# A nanobody interface with a bacterial DUF2283 domain-containing protein

The target is a bacterial DUF2283 domain-containing protein.

Target sequence: MNEITLTIHADEGHGWLYITNEQMVEYGLSKDDFSKFSYYDDEGVYAEEDVDASKVIDAVTNKGISIAFEEIAVEGLSPIRELKRTGS

Starting nanobody, numbered sequentially along the chain: EVQLQESGGGLVQAGGSLRLSCAASGSLSNVFLAGWYRQAPGKQREVVAVILAGGGASYVDSVKGRFTISRDNAKNTVYLQMNSLKPEDTAVYYCNVVDRRSRGGDEWGKGTLVTVSS

The two are predicted to dock like this:
């Protein structure tokens, strides 16, 4: 069985799918694959729900890996919005 | 908490088609993604297809070109159109949604059985 868990982060207005730097290497992604609508920290990328999350899901499922999703939601605006953006 | 009810399964010959429906008890407007999953006997549940709030869809390689996920927000329903069915598609199919206001607990429906005979 090949399954990974990916975390969806949400606030009152938006959602992001998190992928770590290690997972990006494993699934053939880099920060350059993500649009200016996503954010990153030292450990990974918060892939924006409308534009970038599908890139993560496609990369994982193209390797034959199943995905389990977990959710973390916060009230108000997420601290994610203060991180640096991907893309340029 | 959104309650989900799967339907549309049944017995079908290889090469046939089925359309699965996932009716939600509440609005899908806050749904981050909706997905169809399947579990064959003795195996773990696996993702089959997901559709994102913006309409982007992703599929596991074994079903690409044969299955189509869609959603109808007016009917609060998610669909899985399954064409060119194969015996290896035999499984109980489940739908699930991830709501932006989710608090981590997962709710799975009873699923709908799809049996594909050779």
């Amino acid at each position: 069985m090949n399954e990974i868990t990916l975390t969806i982060h949400a606030d009152e207005g938006h959602g992001w799918l998190y992928i770590t730097n290690e997972q990006m290497v494993e699934y053939g992604l880099s920060k350059d694959d993500f649009s200016k609508f996503s954010y990153y920290d030292d450990e990974g990328v918060y892939a924006e729900e409308d534009v970038d999350a599908s890139k993560v899901i496609d990369a994982v499922t193209n390797k034959g890996i199943s995905i389990a999703f977990e959710e973390i939601a916060v009230e108000g605006l997420s601290p994610i919005r203060e991180l640096k953006r991907t893309g340029s | 908490e959104v309650q989900l009810q799967e339907s549309g399964g049944g017995l079908v010959q290889a090469g046939g088609s089925l359309r699965l429906s996932c009716a939600a008890s509440g609005s899908l407007s806050n749904v981050f993604l909706a997905g169809w999953y399947r579990q064959a006997p003795g195996k773990q549940r696996e993702v089959v297809a997901v559709i994102l709030a913006g309409g982007g869809a992703s599929y596991v390689d074994s079903v690409k070109g044969r299955f189509t996920i869609s959603r109808d927000n007016a009917k609060n329903t998610v669909y899985l159109q399954m064409n060119s069915l194969k015996p290896e598609d035999t499984a109980v199919y489940y739908c699930n949604v991830v709501d932006r206001r989710s608090r981590g607990g997962d709710e799975w429906g009873k699923g709908t059985l799809v049996t594909v005979s050779s």

All structures and binding outcomes below are computed predictions, not experimental measurements.

## CDR3 and CDR2

The first candidate makes two changes in the binder's CDR3, Asp99Arg and Asp106Asn. Neither aspartate has assignable contacts, because the starting design cannot be placed reliably on the target. The pair is predicted to boost binding greatly, and the candidate becomes the parent for subsequent changes. Asn106 hydrogen-bonds to the backbone of target Phe69, in a strand, while Arg99 has no consistent partner. Removing negative charge near target Glu70 and Glu71 may relieve repulsion, although the two contributions cannot be separated.

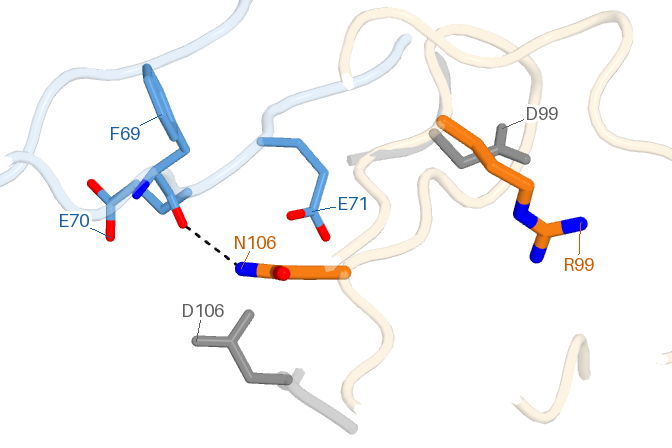
Asp99Arg and Asp106Asn near target Phe69, Glu70 and Glu71, with the old binder overlaid on the new pose, old side chains gray, new ones orange and target residues blue. Each close-up shows one of several predicted models, with close polar atoms joined by dashes; the text counts only contacts that most of the models share.

Gly56Lys adds a side chain at a CDR2 position that makes no persistent contact. A large boost in binding is predicted, and the change is kept. Lys56 rests against Ser54 in a target helix, while binder Arg101 loses contact with target Glu12. Since the change stands alone, the gain belongs to it; lysine's reach and positive charge probably suit a surface that includes target Asp50.

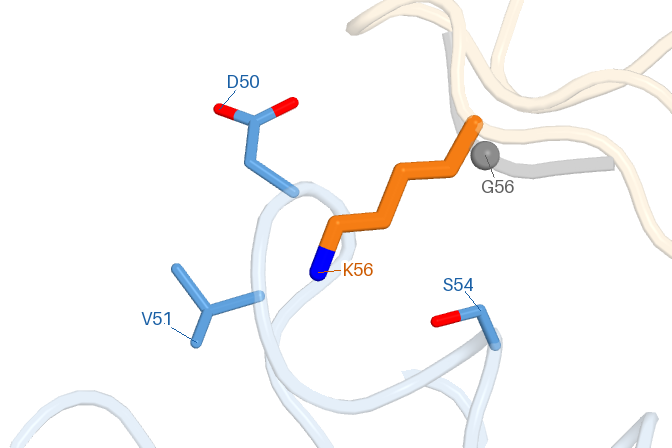
Gly56Lys beside target Asp50, Val51 and Ser54.

The next candidate combines Leu52Pro, Ala53Leu and Arg100Leu. In the parent's CDR2, Leu52 lies against target Ala53, Ser54 and Ile57, and the binder's own Ala53 grazes target Asp50. In CDR3, Arg100 contacts target Ala10 and His14 and forms a salt bridge with Glu49. These changes are predicted to diminish binding sharply and are discarded. No reliable pose remains. Proline may distort CDR2, and leucine cannot form the salt bridge, but neither explanation is tested alone.

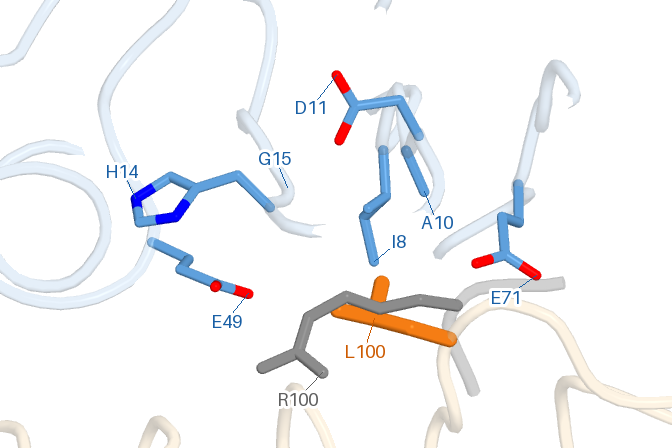
Arg100Leu among target residues including Ala10, His14 and Glu49.

## CDR1 and the flanking loops

Phe32Leu, Lys56Thr and Val98Ala shrink a side chain in each loop. Phe32, in CDR1, nestles against target Ile8, Gly15, Trp16, Leu17 and Glu49; Lys56 meets target Ser54; and Val98 sits against target Ile8 and Glu71. Together they are predicted to diminish binding greatly, so the parent stays. The complex is too uncertain to yield contacts. Smaller residues at 32 and 98 may leave the hydrophobic surface around Ile8 poorly covered, and the recently gained lysine is lost as well.

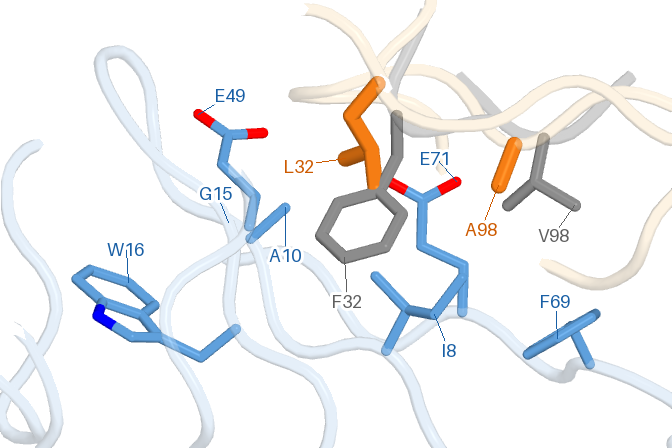
Phe32Leu and Val98Ala around target Ile8, Trp16, Glu49 and Glu71.

Another candidate carries Phe32Tyr, Ser58Ile and Asn106Lys. Besides altering the ring in that same patch, it replaces Ser58, which touches target Ile57 and hydrogen-bonds to Asp58, and Asn106, which bonds to the target's Phe69 backbone. Again the changes are predicted to diminish binding severely and are dropped. Without a dependable pose, the cause is open: tyrosine's hydroxyl may not fit, isoleucine offers no side-chain hydrogen bond, and lysine lacks asparagine's short amide.

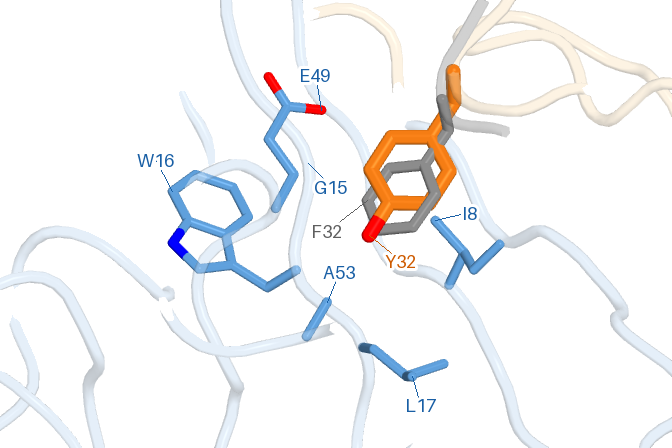
Phe32Tyr against target Ile8, Gly15, Trp16, Leu17, Glu49 and Ala53.

## The target helix and the strand around Glu71

Ser58Thr, Arg101Ser and Ser102Val come next. Ser58 contacts the target helix as before, Arg101 hydrogen-bonds through its backbone to target Glu71, and Ser102 lies against target Ala73. This set is predicted to boost binding, and all three changes enter the parent. Thr58 packs against target Ser54 and Asp58, though serine's hydrogen bond is gone. Ser101 keeps the backbone bond, which evidently needs no arginine, and Val102 covers target Ala73, Val74 and Glu75. In the framework, Arg45 gains a salt bridge with target Glu3, while Lys56 leaves target Ser54. Valine's broader nonpolar contact may help, but the credit is shared.

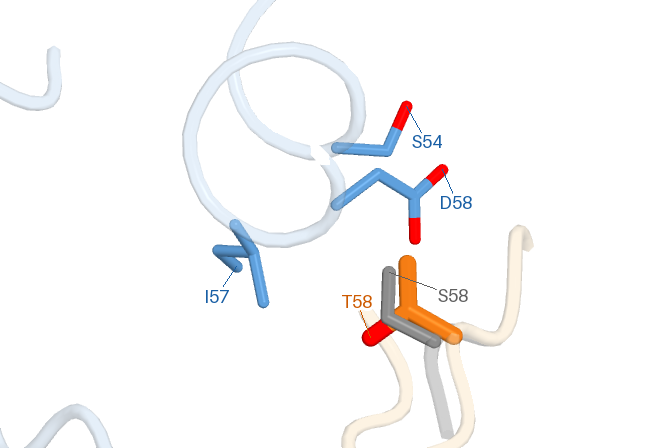
Ser58Thr beside target Ser54, Ile57 and Asp58.

Leu52Ala, Arg100Leu and Gly104Asp are then applied together. Leu52 now rests on target Ala53 and Ser54, Arg100 still pairs with target Glu49, and Gly104 brushes target Glu71. They are predicted to diminish binding heavily and are not retained. No trustworthy arrangement emerges. Lost packing on the helix, a lost salt bridge and a new carboxylate beside Glu71 are all plausible costs.

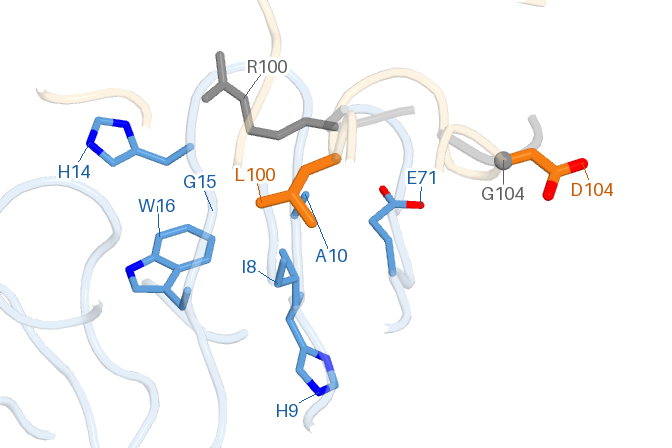
Arg100Leu and Gly104Asp near target Ala10, His14 and Glu71, with the variant overlaid on the parent's pose.

## The surface around target Glu49 and Asp50

Ala53Gly removes a binder methyl group that only grazes target Asp50. Predicted binding is essentially unchanged, and the parent keeps alanine. Glycine makes the same marginal contact, and binder Val50 settles against target Ile57. The methyl group apparently contributes little.

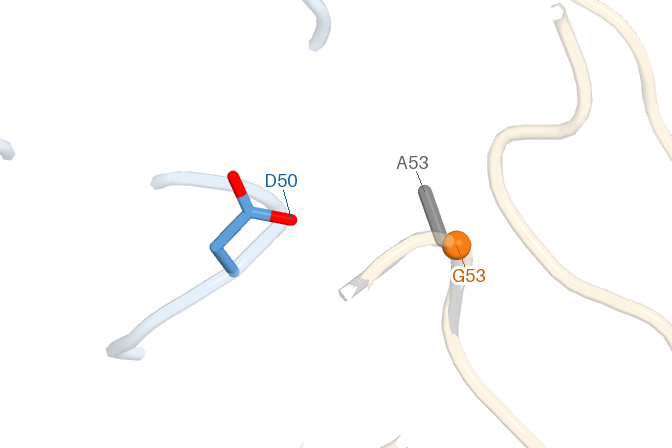
Ala53Gly next to target Asp50.

Phe32Gln and Ala53Tyr enlarge that small residue and replace the CDR1 ring, whose contacts now also include target Ala53. The pair is predicted to diminish binding greatly and is set aside. Gln32 still touches target Ile8 and hydrogen-bonds to Glu49, but gives up Gly15, Trp16, Leu17 and Ala53, while Tyr53 leans on Glu49. Binder Val98 loses target Ile8, Val47 gains target Ile67, and Lys56 trades a hydrogen bond to the target's Val51 backbone for one to Ser54. The new contacts seem not to repay the lost aromatic packing, although tyrosine's bulk may also be responsible.

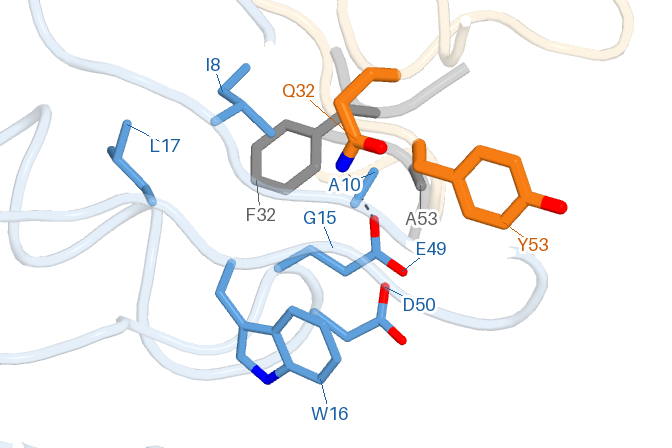
Phe32Gln and Ala53Tyr near target Ile8, Trp16, Leu17, Glu49 and Asp50.

The following candidate contains Val50Arg, Gly54Ala and Ser101Val. Val50 lightly touches target Ile57, while Gly54 and Ser101 hydrogen-bond through their backbones to target Asp50 and Glu71, respectively. The combination is predicted to diminish binding steeply, leaving the parent in place. Its position on the target is unresolved. Arginine may be too large and charged for the nonpolar surroundings of Ile57, and the other changes could disturb the loop shapes behind the backbone bonds.

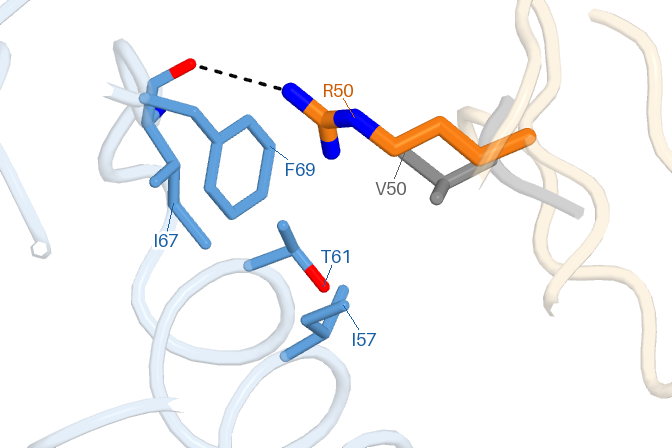
Val50Arg facing target Ile57, Thr61, Ile67 and Phe69.

## CDR2 on the helix and CDR3 on the strands

With Leu52Tyr, Thr58Asp and Arg99Phe, a candidate alters Leu52 on target Ala53 and Ser54, Thr58 on target Ser54 and Asp58, and Arg99, which skims target Glu71. It is predicted to diminish binding drastically and goes no further. No convincing complex forms in the model. Tyrosine may crowd the helix, the new aspartate may repel the target's own Asp58, and losing arginine makes the binder less complementary in charge.

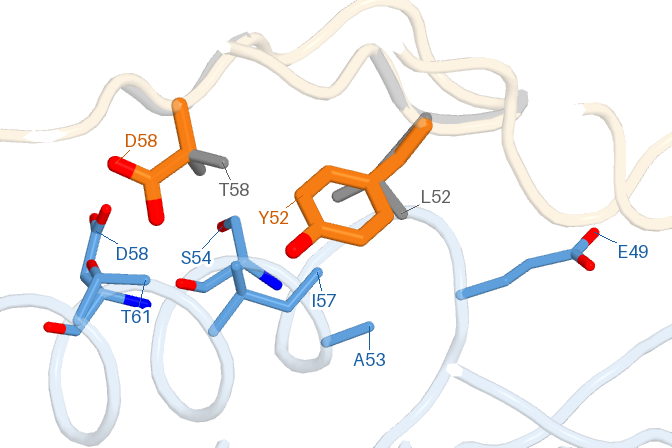
Leu52Tyr and Thr58Asp near target Ala53, Ser54, Ile57 and Asp58, with the variant superimposed on the parent's pose.

Val98Ala and Gly105Asp both lie in CDR3, where Val98 contacts target Ile8 and Glu71 and Gly105 just reaches Glu71. These changes, too, are predicted to diminish binding strongly and are abandoned. The pose is again uncertain. Both candidates with Ala98 fare badly, consistent with a need for valine's bulk, though an aspartate near Glu71 could itself explain this result.

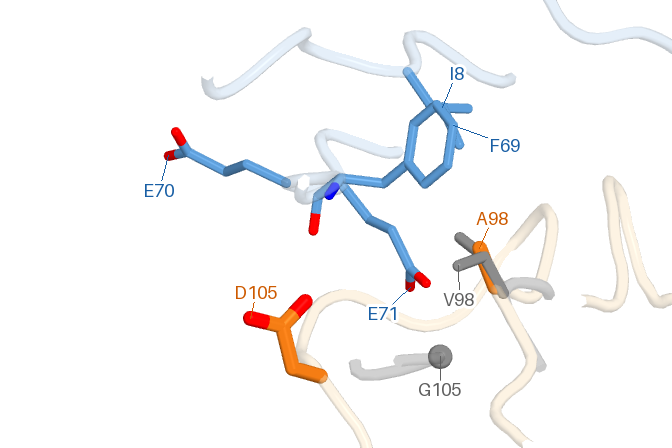
Val98Ala and Gly105Asp beside target Ile8, Phe69, Glu70 and Glu71.

Tyr59Asn, Arg100Leu and Val102Lys replace a faint contact with target Thr61, the arginine paired with target Glu49, and the valine spanning target Ala73 to Glu75. The three are predicted to diminish binding greatly, and none is kept. Asn59 remains marginal, Leu100 retains Ala10 and His14 but loses Glu49, and Lys102 merely brushes Ala73. Binder Arg45 loses its salt bridge, Thr58 exchanges its packing for a hydrogen bond to target Asp58, and Lys64 gains one to target Asn62. Lost charge pairing and reduced packing probably outweigh the new bonds. Every candidate with Leu100 does poorly, though always with other changes present.

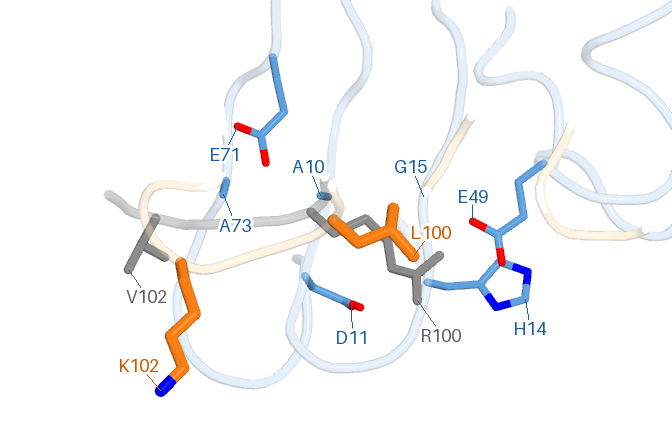
Arg100Leu and Val102Lys near target Ala10, His14, Glu49 and Ala73.

Leu52Tyr and Gly54Ser are confined to CDR2, where leucine meets target Ala53 and Ser54 and the glycine backbone bonds to target Asp50. The pair is predicted to diminish binding by a wide margin, so the parent stands. No well-defined pose is found. As with earlier changes at these positions, the helix may need leucine's particular shape, or the loop may need a conformation that glycine adopts most easily.

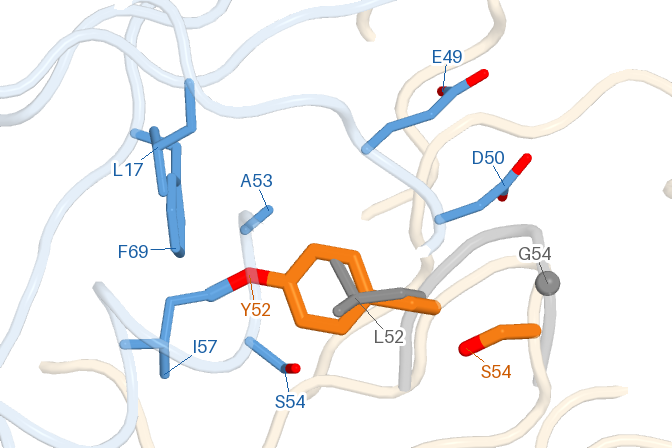
Leu52Tyr and Gly54Ser beside target Asp50, Ala53, Ser54 and Ile57.

## The margins of the interface

Gly104Arg is made alone, at the CDR3 glycine that brushes target Glu71. It is predicted to diminish binding, and glycine is retained. Arg104 finds no stable partner despite the nearby glutamate, and Val102 loses contact with target Glu75. Since aspartate here also appears in a poor candidate, glycine's small size or flexibility may matter more than charge.

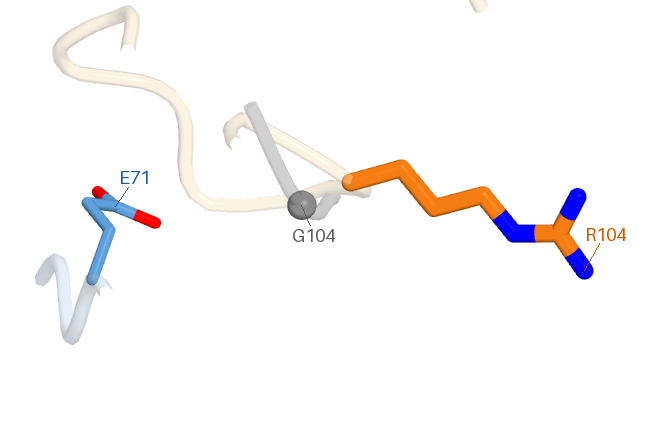
Gly104Arg near target Glu71.

Ala57Thr alters a CDR2 residue with no lasting target contact. Binding is predicted to stay about level, and the change is not adopted. Threonine likewise stays clear of the target, which probably explains the tolerance. Binder Val50 and Lys56 gain packing on target Ile57 and Ser54, respectively, without evident benefit.

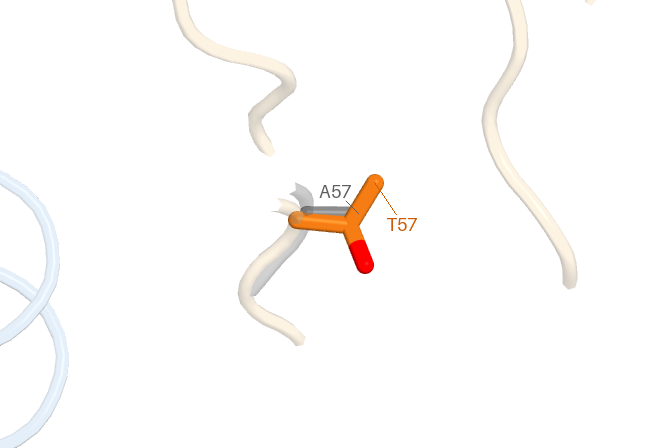
Ala57Thr, with no target residue close enough to be drawn.

## The whole interface

The best design carries Gly56Lys, Ser58Thr, Asp99Arg, Arg101Ser, Ser102Val and Asp106Asn. Together these are predicted to boost binding greatly over the starting nanobody, with a confidently modelled interface.

Final sequence: EVQLQESGGGLVQAGGSLRLSCAASGSLSNVFLAGWYRQAPGKQREVVAVILAGGKATYVDSVKGRFTISRDNAKNTVYLQMNSLKPEDTAVYYCNVVRRSVRGGNEWGKGTLVTVSS

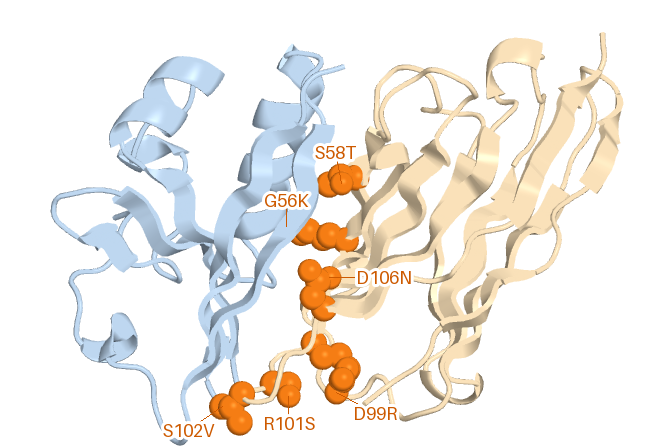
The final complex, with the target pale blue, the binder pale orange and side chains that differ from the start as orange spheres.

The predictions favor hydrophobic coverage of target Ile8 and its surroundings by binder Phe32, Leu33 and Val98, with Arg100 paired to target Glu49. Along the target helix and the loop before it, they favor leucine at 52, glycine at 54, a long basic side chain at 56 and a small hydroxyl-bearing one at 58. The target strands take backbone hydrogen bonds from binder Tyr37 at Ile67 and Asn106 at Phe69, while the backbones of Val47 and Ser101 bond to target Ser66 and Glu71. A compact nonpolar residue at 102 covers target Ala73 to Glu75, and Arg45 pairs with target Glu3.

The same predictions argue against acidic residues facing target Asp58 or Glu71, against replacing Phe32, Leu52, Gly54, Val98 or Arg100, and against assuming that extra positive charge always helps, as Gly104Arg shows. Most of these cautions rest on combined changes and remain inferences. Binder positions 53 and 57 appear to tolerate at least small substitutions.